# Fitting a minibinder to a viral DUF7352 protein

The target was a viral DUF7352 domain-containing protein, and the starting design was a minibinder of 89 residues. Every structure here was predicted, and every judgment of binding was drawn from those models rather than from measurement.

Target sequence: MKTIHRFPLRFIGDTELDLPKSAQVLSLTLHPNGQSMLYCVVDEGDTNKRKVTVRGIMTGEGFELEELGRVPFFLGTLNSLDGFVSHFFITEDTKFHIKRIDHV

Starting design: SDARDIARLRFLATLIRQYLDLIAKGPRERSPYFAEHVYRTVVRFEENPSLSEEARELLASVRGLLDKSDDPDFRAFRAELERYRAARQ

Backbone model:
Amino acid sequence: MKTIHRFPLRFIGDTELDLPKSAQVLSLTLHPNGQSMLYCVVDEGDTNKRKVTVRGIMTGEGFELEELGRVPFFLGTLNSLDGFVSHFFITEDTKFHIKRIDHV
Amino acid sequence: SDARDIARLRFLATLIRQYLDLIAKGPRERSPYFAEHVYRTVVRFEENPSLSEEARELLASVRGLLDKSDDPDFRAFRAELERYRAARQ
């Protein structure tokens, strides 16, 4: 059985999350209170966790591409209050990739 | 509305703290675009005569974060804000 969990993110810089290994990325949203949220579909009762780092990079912020890992996973872009913009990536370089729930 | 202004100012304070934490941790480049955006946003709030007392207290707190920072871009834009205000008198 599946359920949806949410994980708060820093708008700028790194957030370390302990995600269920079953987690699949659903969406990235700005909560009305200004909090950046990552929503994932997870298996109910999944107690297997893995560490995942999510990085928010602002428009105009300098960075090195290799900081995002071997295969960067782009989560999305948030346009927040007063026009501040951040772009979010998973920066993990591991063979156990988080999958997105997408339909093509 | 007052609730919206409170949310915007709390978020701004959060962004400033996160940015300062980011640039303290390593070789990441500072963002003069972020510093400029912050100060322009602060100016818009300071020029709003309808701010509530609670919003004004938050704005003062935001300004305190900027004034205490040793970050060169915040210092430069603090000076620019002073010139901007002098020119409008």

The binder laid two helices against the target. Its L12, L15, Y19, L22, F34 and V38 covered a hydrophobic patch formed by target F11, I12, M58 and F84. Around this patch, binder R8, D21 and R28 formed salt bridges with target D82, R10 and E67, respectively.

Each mutant was compared with the baseline, meaning the best design up to that point. Edited positions always belong to the binder, and target residues are labelled as such.

## 1. Positions 29 and 38

The first mutant changed E to Q at position 29, a loop residue that grazed target G62, and V to K at position 38, which rested on target F84 from the second helix. It was expected to be a far weaker binder, and no reliable pose emerged. Placing a charged lysine against the hydrophobic patch seemed the likelier cause.

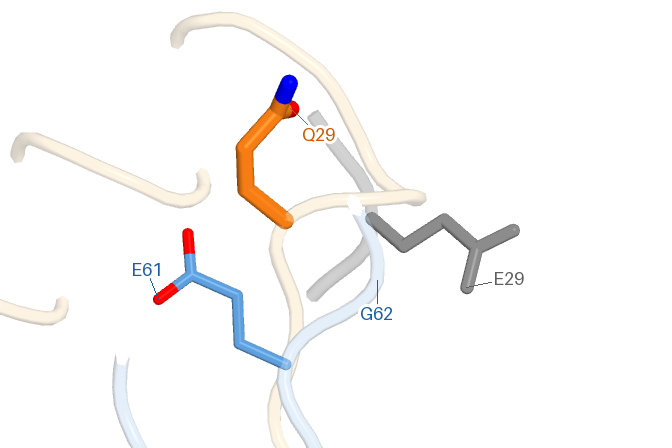
E to Q at position 29 near target E61 and G62, with the old side chain gray, the new one orange and target residues blue. Each close-up shows one of several predicted models, with close polar atoms joined by dashes; the text follows the consensus of the predictions, so the two can differ.

## 2. Positions 15 and 18

In the first helix, L to S at position 15 accompanied Q to H at position 18. L15 had contacted target F11, I12 and F84, while Q18 had touched target R10 and hydrogen-bonded to the backbone of target F11 and I12. The prediction was a much weaker binder, with no dependable placement. Serine probably left hydrophobic surface uncovered, and histidine may have missed the amide's bonds.

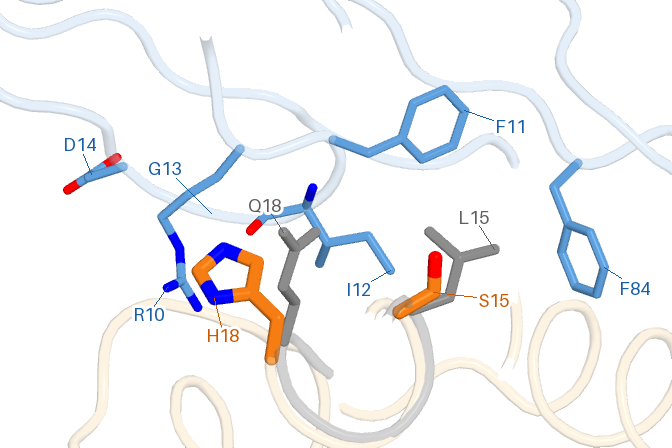
L to S at position 15 and Q to H at position 18, overlaid on the baseline pose near target R10, F11, I12 and F84.

## 3. Positions 21 and 22

The edits were D to I at position 21, the salt-bridge partner of target R10, and L to Q at position 22, which lay against target I12. A weaker binder was expected. I21 only brushed target R10, while Q22 met target I12 and G13. The binder's loop gained contacts with target T59, E61 and G62, apparently too little to offset losing a charge pair and a nonpolar side chain.

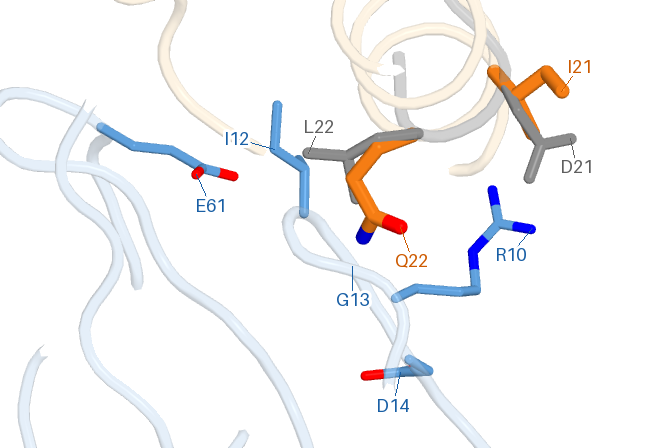
D to I at position 21 and L to Q at position 22, beside target R10, I12 and G13.

## 4. Positions 18 and 37

This mutant combined Q to N at position 18 with H to F at position 37. Q18 had bonded to the backbone of target F11 and I12, and H37 to that of target D82 while lying on target G83 and F84. It was expected to bind far more weakly and could not be placed confidently. Both backbone attachments may have suffered, since asparagine is shorter and phenylalanine's ring has no polar group.

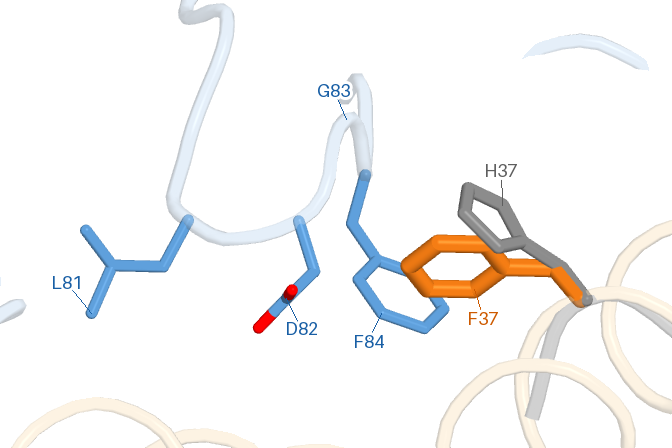
H to F at position 37, overlaid on the baseline pose near target D82, G83 and F84.

## 5. Positions 7 and 31

A to V at position 7 came with S to N at position 31. The old residues had only skimmed target L81 and G60, respectively. The mutant was expected to be a stronger binder and became the baseline. V7 met target N33, while N31, in the loop, lay against target G60 and hydrogen-bonded to the backbone of target T59. Either larger side chain may have helped by closing a gap.

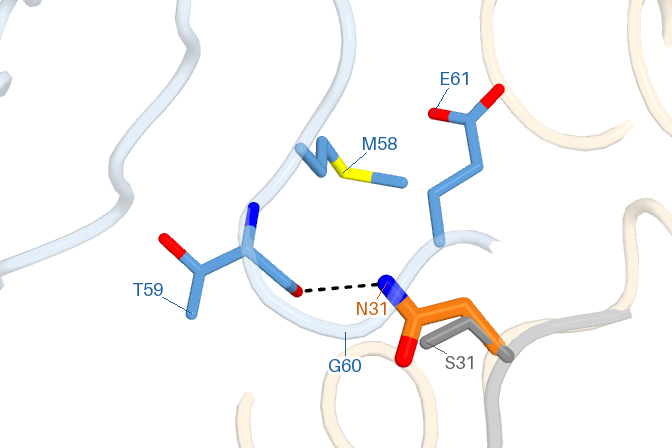
S to N at position 31, beside target T59, G60 and E61.

## 6. Positions 12 and 22

Two leucines changed: L to F at position 12, which contacted target F84, and L to A at position 22, which contacted target I12. The models pointed to a far weaker binder. F12 still met target F84, but A22 merely grazed target G13, and binder R28 traded its salt bridge from target E67 to E61. Uncovering target I12 was a plausible cost.

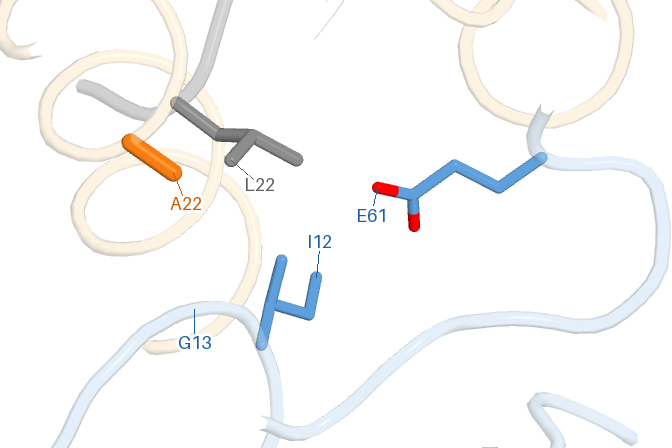
L to A at position 22, near target I12, G13 and E61.

## 7. Positions 11 and 38

F to Q at position 11 was paired with V to Q at position 38. Binder F11 had lain against target F11, G34, S80 and L81, and V38 against target F84. A much weaker binder was predicted, without a trustworthy pose. Two nonpolar contacts had turned polar at once, and this mutant alone could not show which mattered.

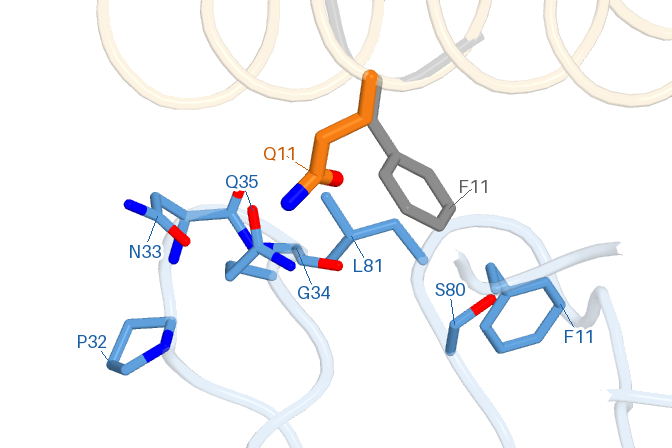
F to Q at position 11, overlaid on the baseline pose near target F11, G34, S80 and L81.

## 8. Positions 11 and 29

F to Q at position 11 again replaced the ring beside target G34 and L81, now with E to A at position 29, which had no consistent contact. Expected to be a stronger binder, this mutant became the baseline. Q11 hydrogen-bonded to the backbone of target G34 and L81. Binder A29 and L22 reached target E61, perhaps because a repelling negative charge was gone. Since Q11 was acceptable here, Q38 was the likelier fault in mutant 7.

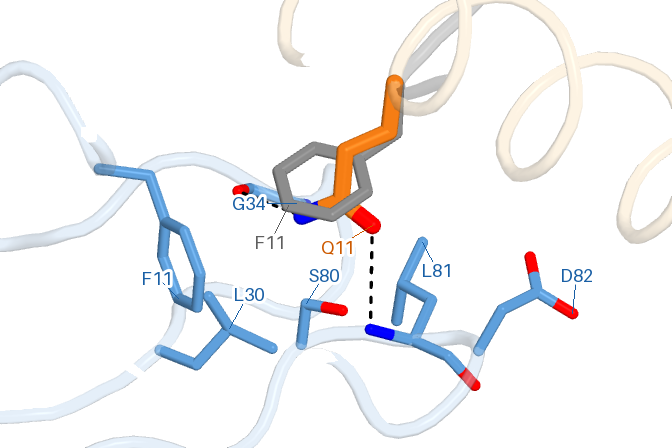
F to Q at position 11, among target F11, G34, S80 and L81.

## 9. Positions 18 and 28

The edits were Q to M at position 18, which bonded to the backbone of target F11 and I12, and R to K at position 28, which paired with target E67. The result was expected to be a weaker binder. K28 kept the salt bridge and touched target E64, whereas M18 lay on target R10 and I12 without hydrogen bonds. Losing those bonds was the likelier explanation.

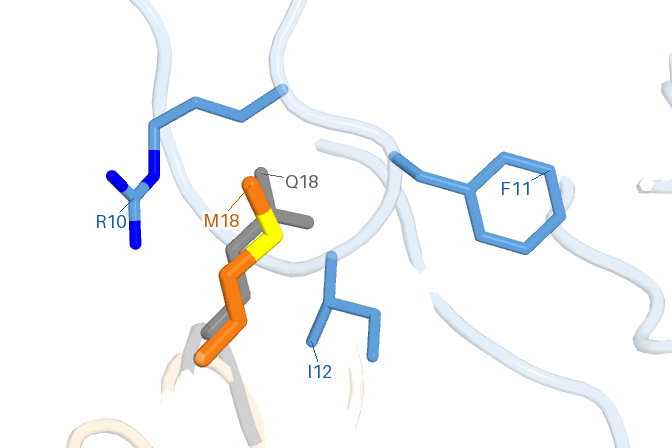
Q to M at position 18, beside target R10, F11 and I12.

## 10. Positions 28 and 34

R to M at position 28 replaced the partner of target E67, and F to L at position 34 replaced a ring spanning target I12, M58 and F84. Predicted binding was far weaker. M28 lay along target G62, F63 and E64 with no salt bridge, and L34 no longer reached target I12. Both losses could have contributed.

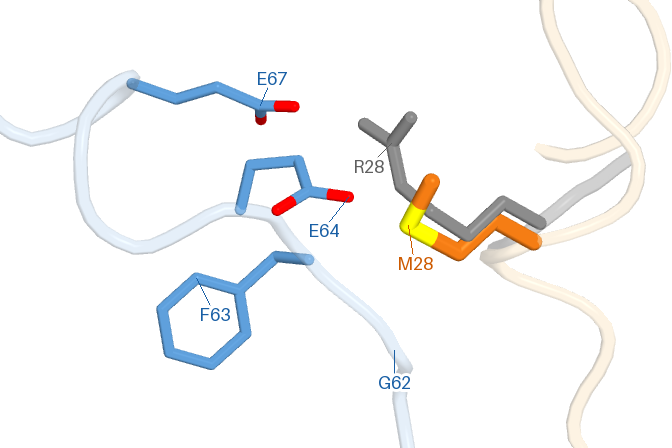
R to M at position 28, near target G62, F63, E64 and E67.

## 11. Positions 29 and 45

This mutant carried A to D at position 29, which rested on target E61, and F to L at position 45, which brushed target D82. It was expected to be a weaker binder. D29 only skimmed target G62, L45 had no lasting contact, and binder L22 lost target E61. Repulsion between the aspartate and target E61 would fit with mutant 8.

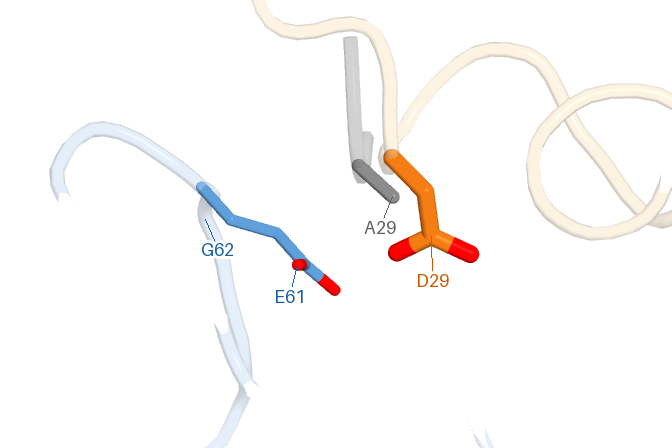
A to D at position 29, beside target E61 and G62.

## 12. Positions 15 and 22

L to A at position 15 was joined by L to F at position 22. L15 had covered target F11, I12 and F84, and L22 had touched target I12 and E61. A far weaker binder was expected, and its position on the target was uncertain. Alanine probably left a hollow in the interface, while phenylalanine may have crowded its edge.

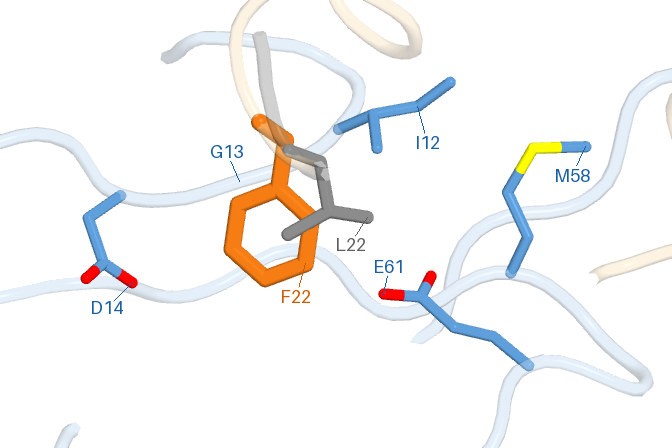
L to F at position 22, near target I12, M58 and E61.

## 13. Positions 15 and 37

L to A at position 15, over target F11, I12 and F84, recurred with H to Q at position 37, which bonded to the backbone of target D82. The prediction was a weaker binder. A15 scarcely reached target I12, but Q37 bonded to the backbone of target D82 and G83. The milder decline than in mutant 12 suggested that Q37 partly compensated, or that F22 had done additional harm there.

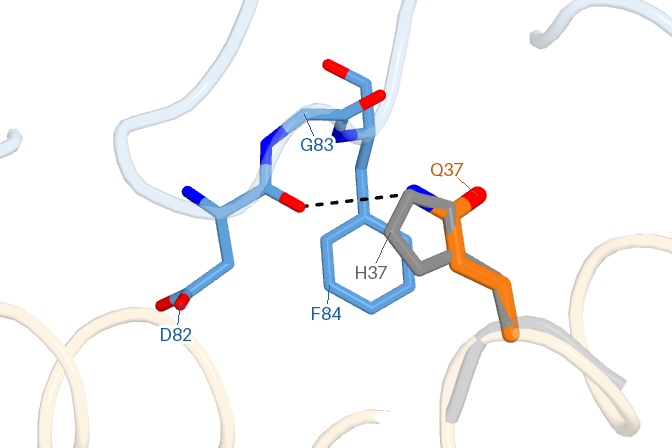
H to Q at position 37, beside target D82, G83 and F84.

## 14. Positions 11 and 45

The edits were Q to I at position 11, which bonded to the backbone of target G34 and L81, and F to N at position 45, which grazed target D82. Together they were expected to give a weaker binder. I11 touched target G34 without hydrogen bonding, and N45 found no regular partner. The missing amide at position 11 offered a likely reason, though removing F45 may also have mattered.

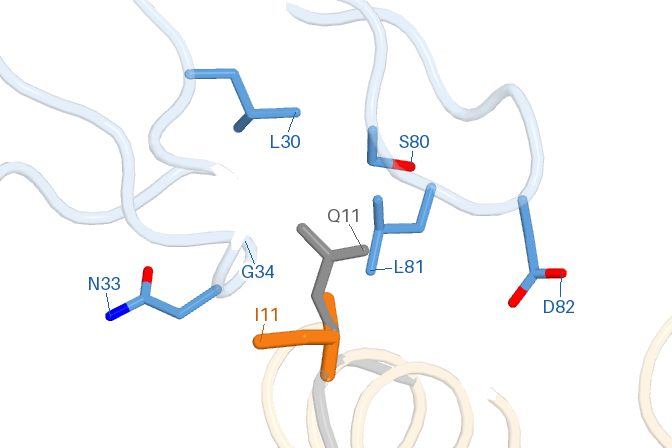
Q to I at position 11, among target G34, S80 and L81.

## 15. Positions 12 and 22

L to R at position 12 came with L to P at position 22. L12 had leaned on target F84, and L22 on target I12 and E61. This was expected to be a much weaker binder, and no convincing pose was found. Arginine probably brought charge into the hydrophobic patch, and proline, lacking a backbone NH, may have distorted the first helix.

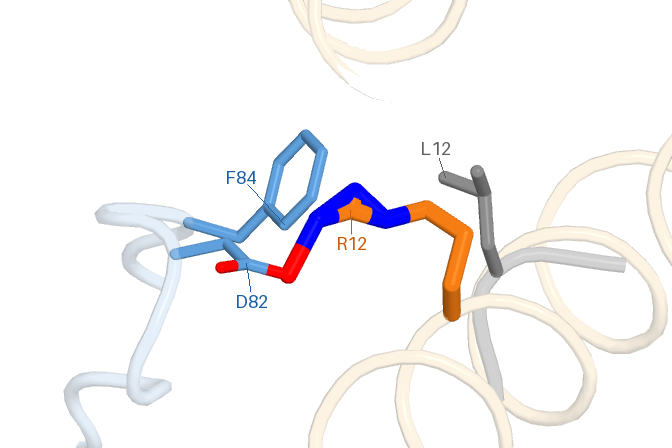
L to R at position 12, near target D82 and F84.

## 16. Positions 34 and 38

The second helix received F to H at position 34 and V to Y at position 38. Both old residues had contacted target F84, with F34 also reaching target I12 and M58. The models indicated a far weaker binder. H34 lost target I12, Y38 stayed on target F84, and binder L22 and N31 lost target E61. Added polarity and bulk may have disturbed the fit.

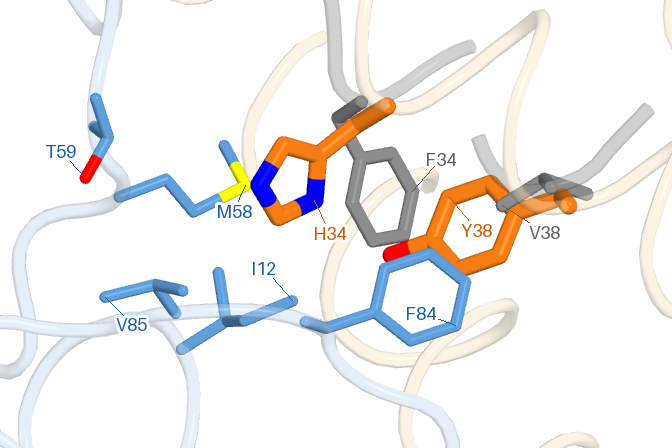
F to H at position 34 and V to Y at position 38, beside target I12, M58 and F84.

## 17. Positions 28 and 37

R to Q at position 28 changed the partner of target E67, and H to F at position 37 changed the residue bonded to the backbone of target D82. Binding was expected to be much weaker. Q28 hardly touched target G62 and E67, while F37 remained on target G83 and F84 without the hydrogen bond. Packing alone apparently could not replace the polar interactions.

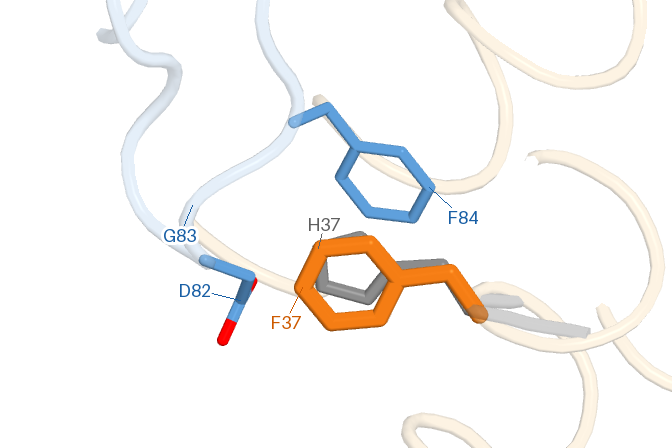
H to F at position 37, beside target D82, G83 and F84.

## 18. Positions 29 and 34

Each edit added a hydroxyl: A to S at position 29, against target E61, and F to Y at position 34, against target I12, M58 and F84. A weaker binder was predicted. Both new residues kept those contacts, so their own partners did not explain the result. Binder L15 lost target I12, however, and binder L22 and N31 lost target E61, suggesting a small shift in seating.

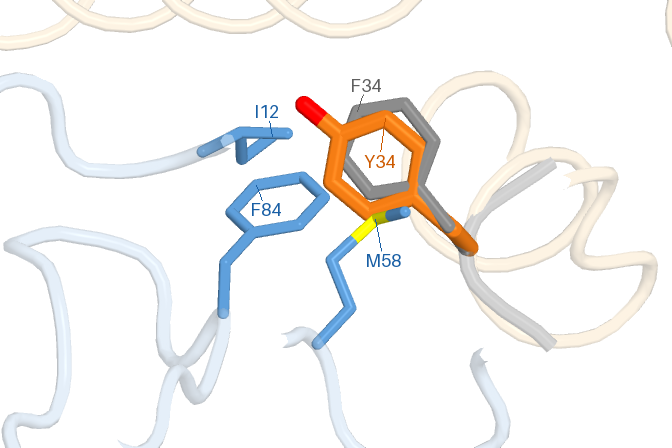
F to Y at position 34, among target I12, M58 and F84.

## 19. Positions 11 and 26

Q to N at position 11 accompanied G to R at position 26. Q11 had bonded to the backbone of target G34 and L81, while G26, in the loop, had no regular contact. The mutant was expected to be a stronger binder and became the baseline. N11 hydrogen-bonded to target S80 and touched target L81. R26 formed a salt bridge with target D14, despite the like charge of target R55 nearby. These gains apparently outweighed the losses, which included binder R8's contact with target L81 and L22's with target E61.

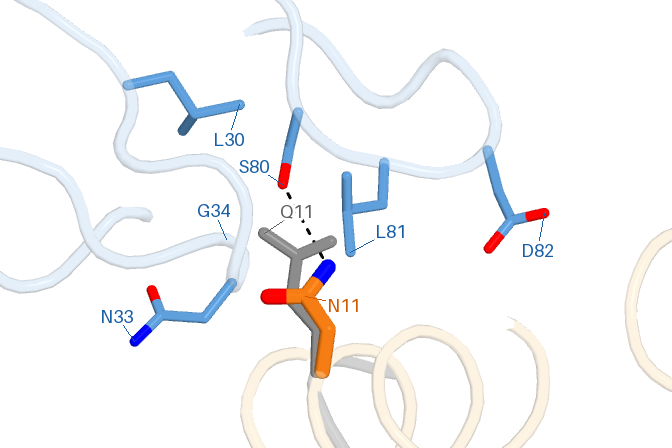
Q to N at position 11, among target G34, S80 and L81.

## What the target wants from a binder

Mutant 19 was the best design overall and was expected to be a far stronger binder than the start. It carried V7, N11, R26, A29 and N31.

Final design: SDARDIVRLRNLATLIRQYLDLIAKRPRARNPYFAEHVYRTVVRFEENPSLSEEARELLASVRGLLDKSDDPDFRAFRAELERYRAARQ

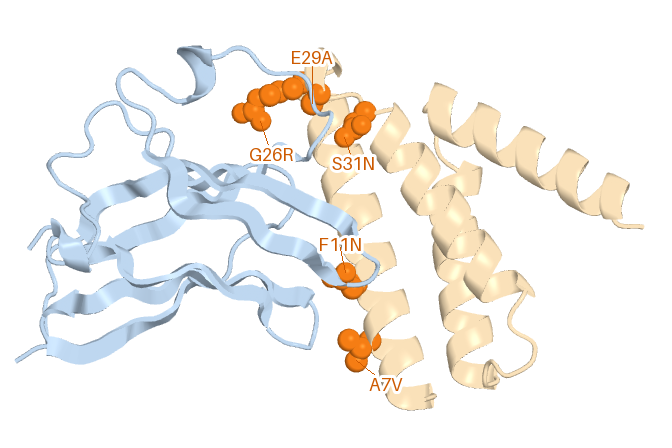
The final complex, with the target pale blue, the binder pale orange and side chains that differ from the start as orange spheres.

The predictions favored a nonpolar center, with binder L12, L15, L22, F34 and V38 covering target F11, I12, M58 and F84. Around it, they favored polar side chains able to reach the target's backbone, namely Q18, N31 and H37, along with an amide at position 11. At the rim, the best design paired R8, D21, R26 and R28 with target D82, R10, D14 and E67, respectively, and set V7 against target N33 and a small, neutral A29 beside target E61.

The models argued against adding charge or polarity to the center, shrinking or enlarging its side chains, removing the hydrogen bonds at positions 18 and 37, neutralizing position 28, or placing an acid at position 29. Because the edits came in pairs, each preference for a single position remained an inference.